# Antibody Fv variants against bovine NFATC1

Target, nuclear factor of activated T-cells, cytoplasmic 1 (NFATC1) from Bos taurus: PSLPALDWQLPSHSGPYELRIEVQPKSHHRAHYETEGSRGAVKASAGGHPSVQLHGYVESEPLTLQLFIGTADDRLLRPHAFYQVHRITGKTVSTASHEAVVCSTKVLEIPLLPENNMRATIDCAGILKLRNSDIELRKGETDIGRKNTRVRLVFRVHIPQPNGRTLSLQVASNPIECSQRSA

Starting Fv, with VH and VL each numbered sequentially: VH: QVQLQESGPGLVKPSETLSLTCTVSGGSISSYYWHWVRQAPGKGLEWLGIIHYSGNTEYNTPFTSRLTISVDTSKNQFSLKLSSVTAADTAVYYCARGGYRKDWTMYFDYWGQGTLVTVSS VL: EIVLTQSPDFQSVTPKEKVTITCRASQSIYSIIHWYQQKPDQSPKLLIKAASKSFSGIPSRFSGSGSGTDFTLTINSLEAEDAATYYCHQYISLPWTFGQGTKLEIK

Every structure and effect reported here came from computational prediction, and none was measured.

## CDR-L3 and CDR-H3

Once VL S93Q was made, the Fv was predicted to grip the target probably more loosely than the starting sequence did. Neither version had a reliable bound pose, so contacts could not explain the effect of this longer CDR-L3 side chain. The start remained the parent sequence.

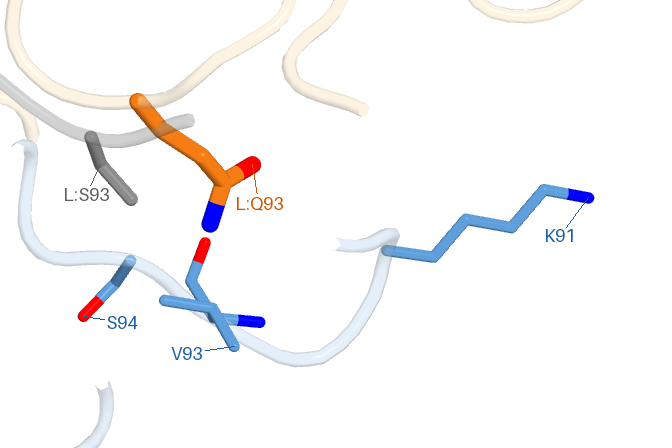
VL S93Q with target Lys91, Val93 and Ser94, showing the old side chain in gray, the new one in orange and target residues in blue. In every panel, a dashed line is a polar contact in that particular model; some don't hold up in repeat predictions, and the text doesn't count them.

The VH T105H variant's modelled grip was probably looser than before. With an imidazole replacing the small threonine in CDR-H3, the Fv still had no dependable placement on the target, and the substitution was dropped.

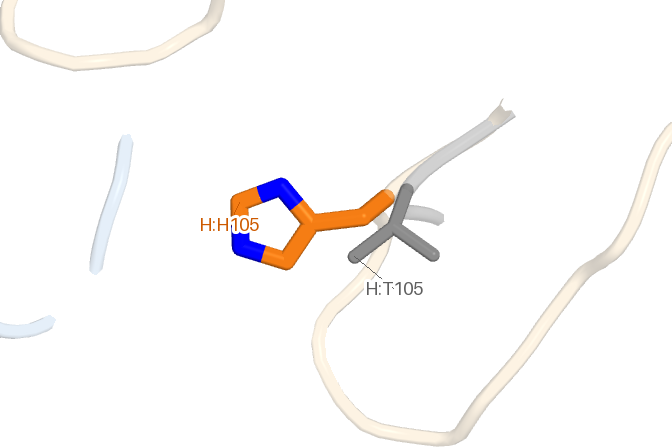
VH T105H, with the old binder laid onto the new pose and no target residue in drawing range.

Against the parent sequence, VH T105K was predicted to give what was probably a poorer binder. A long, positively charged side chain also left the pose uncertain, with no contacts to interpret. Thr105 stayed.

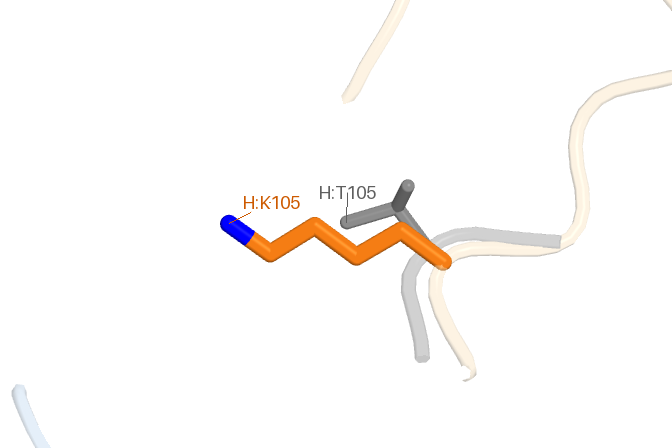
VH T105K, with the old binder overlaid on the new pose and no target residue near enough to draw.

The VH T105R variant was built from the same parent sequence and was computed to be by far the stronger binder. A well-defined pose appeared, in which VH Arg105 formed a salt bridge with target Glu115, hydrogen-bonded to the backbone of target Ser60 and lay against target Pro62. Since lysine had not helped, charge alone seemed insufficient. Arginine's flat guanidinium, with its several hydrogen-bond donors, may have served both the backbone and the carboxylate. This variant became the parent sequence.

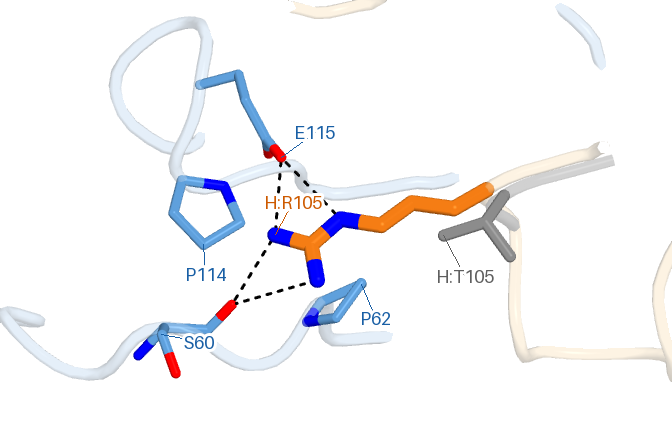
VH T105R with target Ser60, Pro62, Pro114 and Glu115.

For VL L94S, the predicted binding verdict was strongly unfavorable. In CDR-L3, Leu94 had rested against target Ser94 and Ala96 and shared a backbone-to-backbone hydrogen bond with that serine. The variant had no reliable pose. Serine can make the same backbone bond, so the loss of leucine's nonpolar bulk was the likelier cause. Leucine was kept.

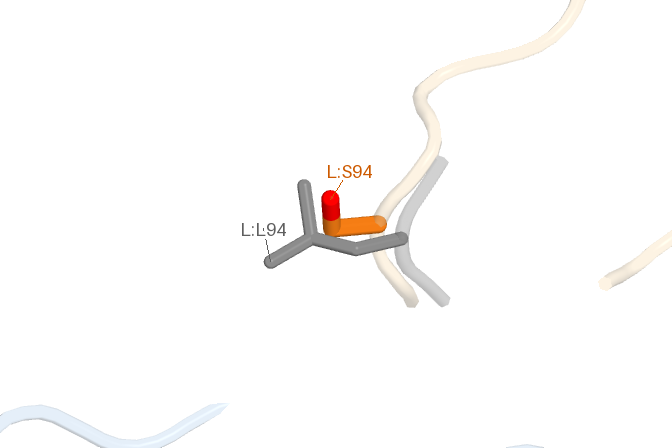
VL L94S, with the old binder laid onto the new pose and no target residue in drawing range.

## CDR-H2 and the surrounding loops

VH H52Y rendered the Fv more potent at binding in the prediction. Both the old and the new ring lay against target His98, and the contact changes came elsewhere. VH Tyr53 and Ser54 joined in around that histidine, and VH Tyr53 hydrogen-bonded to target Glu109. Meanwhile, VH Tyr33 lost its hydrogen bond to target His98, and VH Trp104 and VL Ile32 left target Pro62 and Leu113, respectively. The larger ring may have seated CDR-H2 better against the target's strands. The substitution was carried forward.

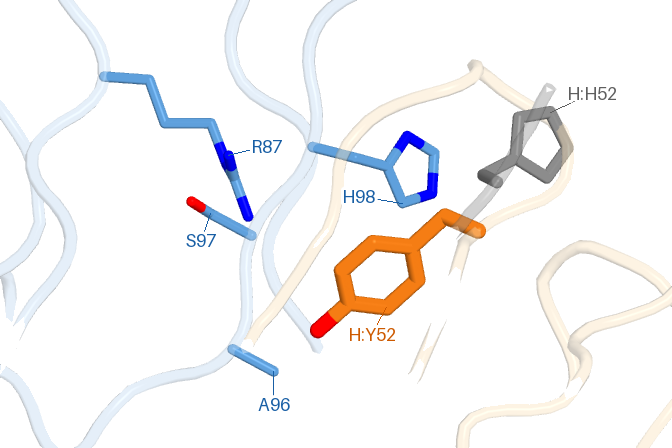
VH H52Y with target Arg87, Ala96, Ser97 and His98.

With VH E58S in place, the Fv was expected to hold the target far more loosely than the parent sequence did. Glu58 of CDR-H2 had formed a salt bridge with target Arg87, which a short, neutral serine cannot supply. The pose became uncertain, suggesting that this charge pair anchored the loop. The substitution was discarded.

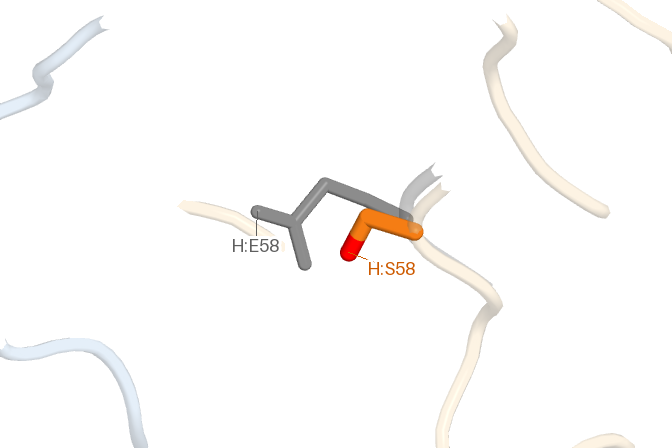
VH E58S, with the old binder overlaid on the new pose and no target residue near enough to draw.

The VL S93E variant's computed grip was slightly looser than before. The original serine had only grazed target Ser94, whereas glutamate packed against it. VL Ile32 regained target Leu113, and VL Ala50 replaced VL Tyr30 against target Glu115. These contacts did not explain the small decline, although partly burying an unpaired charge may have carried a cost. VL Ser93 stayed.

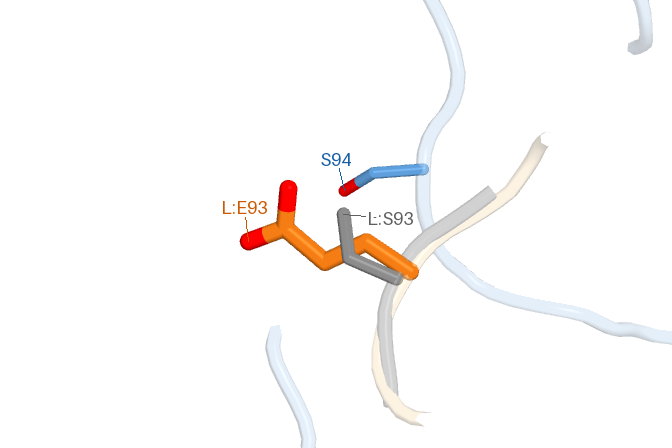
VL S93E with target Ser94.

Against the parent sequence, VH Y33K was predicted to make a far poorer binder. Tyr33 of CDR-H1 had only brushed target His98, yet with lysine the Fv could no longer be placed reliably. So light a contact hardly accounted for the effect, and the aromatic ring may also have supported neighboring loops. Tyrosine was retained.

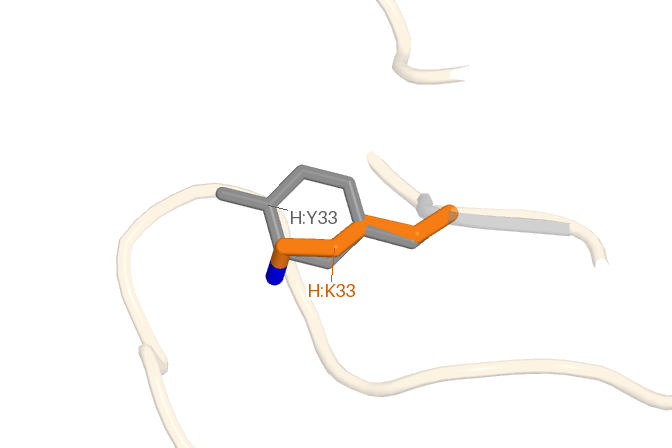
VH Y33K, with the old binder laid onto the new pose and no target residue in drawing range.

The VH D103F variant, built from the same parent sequence, was modelled as much the weaker binder. Asp103 of CDR-H3 had made only glancing contact with target Pro62, but phenylalanine left no dependable pose. Contacts again explained little. Perhaps the small, charged side chain favored a loop shape that a bulky, nonpolar ring did not. The parent sequence was unchanged.

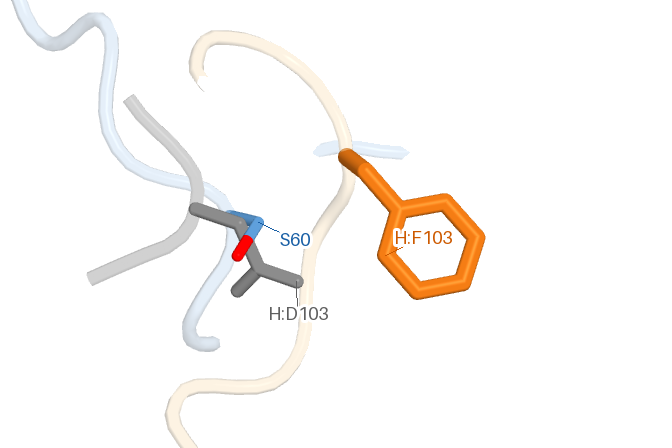
VH D103F with target Ser60, the old binder laid onto the new pose.

For VH E58D, the computed binding verdict was favorable. Aspartate preserved the salt bridge with target Arg87, and VH Tyr33 recovered its hydrogen bond to target His98. VH Thr61 lost contact with target Lys91, as did VL Tyr30 with target Glu115. Taken with the serine variant, this suggested that the position needed a carboxylate and that a shorter reach fitted better. This variant became the parent sequence.

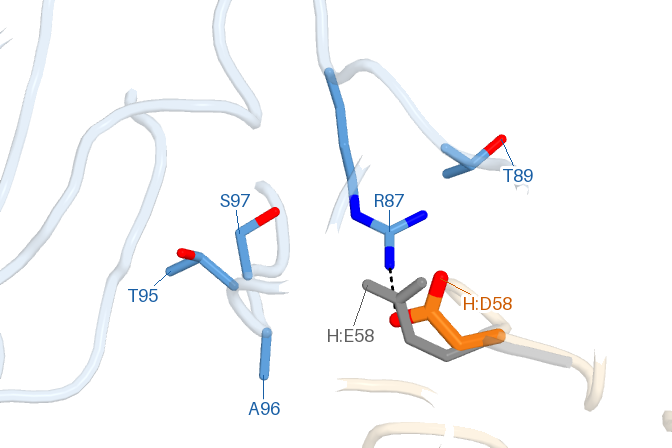
VH E58D with target Arg87, Thr89, Thr95, Ala96 and Ser97.

## Across the VH and VL loops

Together, VH N56D, VH W104T and VL I92D rendered the Fv far less potent in predicted binding. VH Asn56 had lain against target Arg87 and His98 and hydrogen-bonded to the backbone of target Glu99. VH Trp104 had hydrogen-bonded to target Thr64 and covered target His98, Glu109, Ile110 and Pro111, while VL Ile92 had only skimmed target Ser94 and Asn116. No reliable pose remained. Removing the broad indole was a plausible cause, but the effects could not be separated, and the set was dropped.

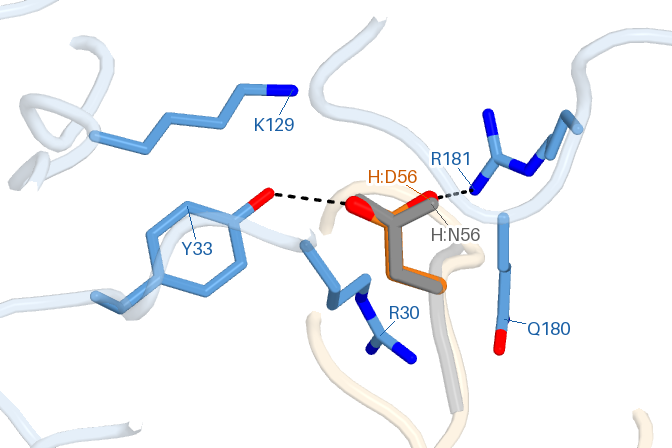
VH N56D with target Arg30, Tyr33, Lys129, Gln180 and Arg181, the old binder laid onto the new pose.

Once VH T57K, VH W104N and VL S31H were made, the Fv was predicted to grip far more loosely than the parent sequence. VH Lys57 kept threonine's backbone hydrogen bond to target Arg87, and VL His31 met target Glu115 more fully than serine had. VH Asn104 hydrogen-bonded to target Thr64 and the backbone of target Leu63, but of tryptophan's packing partners it retained only target Pro111. Elsewhere, the losses included the salt bridge from VH Lys102 to target Glu109 and the hydrogen bond from VH Tyr33 to target His98. Polar contacts may have been a poor replacement for the indole's surface, though no substitution was isolated. None was kept.

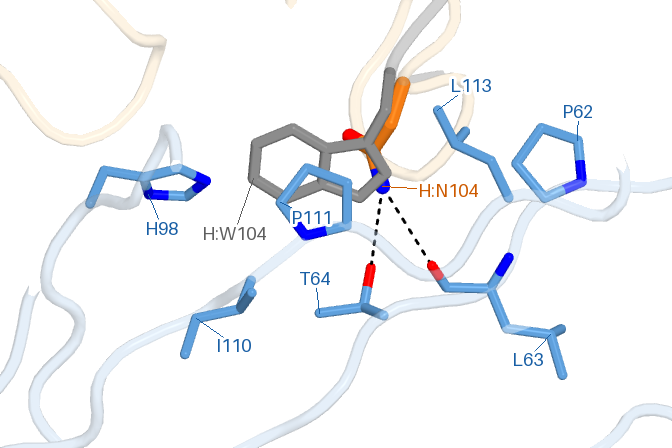
VH W104N with target Pro62, Leu63, Thr64, His98, Ile110, Pro111 and Leu113.

The variant combining VH N56D, VL I32N and VL I92Y had a modelled grip slightly tighter than before. VH Asp56 preserved asparagine's contacts but brought a negative charge near target Glu99. VL Asn32 traded isoleucine's packing against target Leu113, Glu115 and Asn116 for a hydrogen bond to that asparagine, against which VL Tyr92 also settled. VH Trp104 gained contact with target Ala96, and VL Tyr91 with target Glu115. A better fit along this polar loop may have outweighed the charge repulsion, but the gain belonged to the set. All three entered the parent sequence.

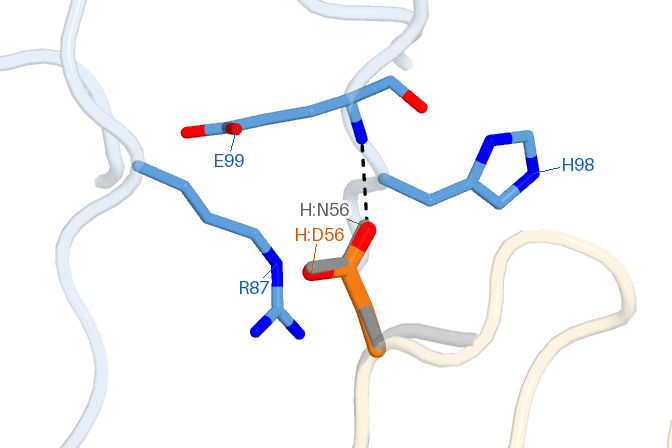
VH N56D with target Arg87, His98 and Glu99.

Against that parent sequence, VH K102L, VH R105W and VL Y92H were predicted to give a poorer binder. VH Leu102 touched target Thr64 but gave up lysine's salt bridge with target Glu109. VH Trp105 still lay on target Pro62, without arginine's bonds to target Ser60 and Glu115. VL His92 only brushed target Ser94 and Asn116, and VL Asn32 lost its hydrogen bond. Removing positive charges opposite the target's glutamates likely contributed, and the set was discarded.

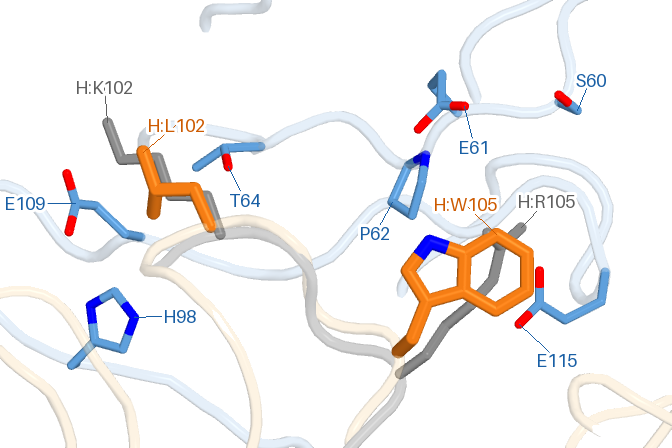
VH R105W and VH K102L with target Ser60, Glu61, Pro62, Thr64, His98, Glu109 and Glu115.

The variant carrying VH Y52N, VL Y30R and VL L94Y was built from the same parent sequence and was computed to be far the weaker binder. The pose shifted. VH Asn52 hydrogen-bonded to the backbone of target Glu99 instead of packing against target His98, which also lost its interactions with VH Tyr53 and Ser54 and its hydrogen bond with VH Tyr33. VL Tyr94 kept target Ala96 and bonded to target His98, but lost the backbone pairing with target Ser94. VL Arg30 remained peripheral, like the tyrosine before it. Shrinking one side chain and enlarging another near target His98 may have displaced the Fv. The set was not kept.

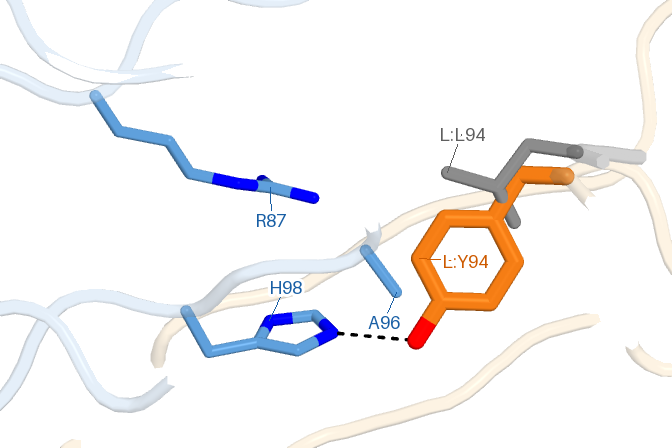
VL L94Y with target Arg87, Ala96 and His98, the old binder laid onto the new pose.

## The whole interface

The best design carried VH H52Y, N56D, E58D and T105R with VL I32N and I92Y. It had a well-defined modelled interface and was predicted to bind far better than the start.

Final Fv: VH: QVQLQESGPGLVKPSETLSLTCTVSGGSISSYYWHWVRQAPGKGLEWLGIIYYSGDTDYNTPFTSRLTISVDTSKNQFSLKLSSVTAADTAVYYCARGGYRKDWRMYFDYWGQGTLVTVSS VL: EIVLTQSPDFQSVTPKEKVTITCRASQSIYSNIHWYQQKPDQSPKLLIKAASKSFSGIPSRFSGSGSGTDFTLTINSLEAEDAATYYCHQYYSLPWTFGQGTKLEIK

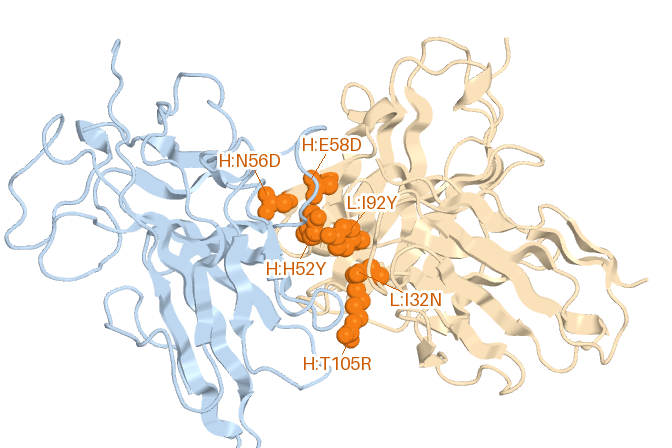
The final complex, with the target in pale blue, the binder in pale orange and side chains that differ from the start as orange spheres.

The predictions favored an aromatic surround for target His98, supplied by VH Tyr33, Tyr52, Tyr53 and Trp104, with complementary charges around it. Arginine was preferred at VH 105, facing target Glu115 and the Ser60 backbone, and an acid, ideally aspartate, at VH 58, facing target Arg87. Leucine suited VL 94, against target Ser94 and Ala96. Support for VH Trp104, for VH Lys102 opposite target Glu109, and for VL Asn32 and Tyr92 beside target Asn116 came only from combined substitutions, and VH Tyr53 was never varied.

The predictions disfavored removing the salt bridges, replacing large packing side chains with small polar ones and, more mildly, lengthening VL Ser93. They also argued against lysine at VH 33 and phenylalanine at VH 103, where light contact with the target did not mean that a residue could be freely replaced.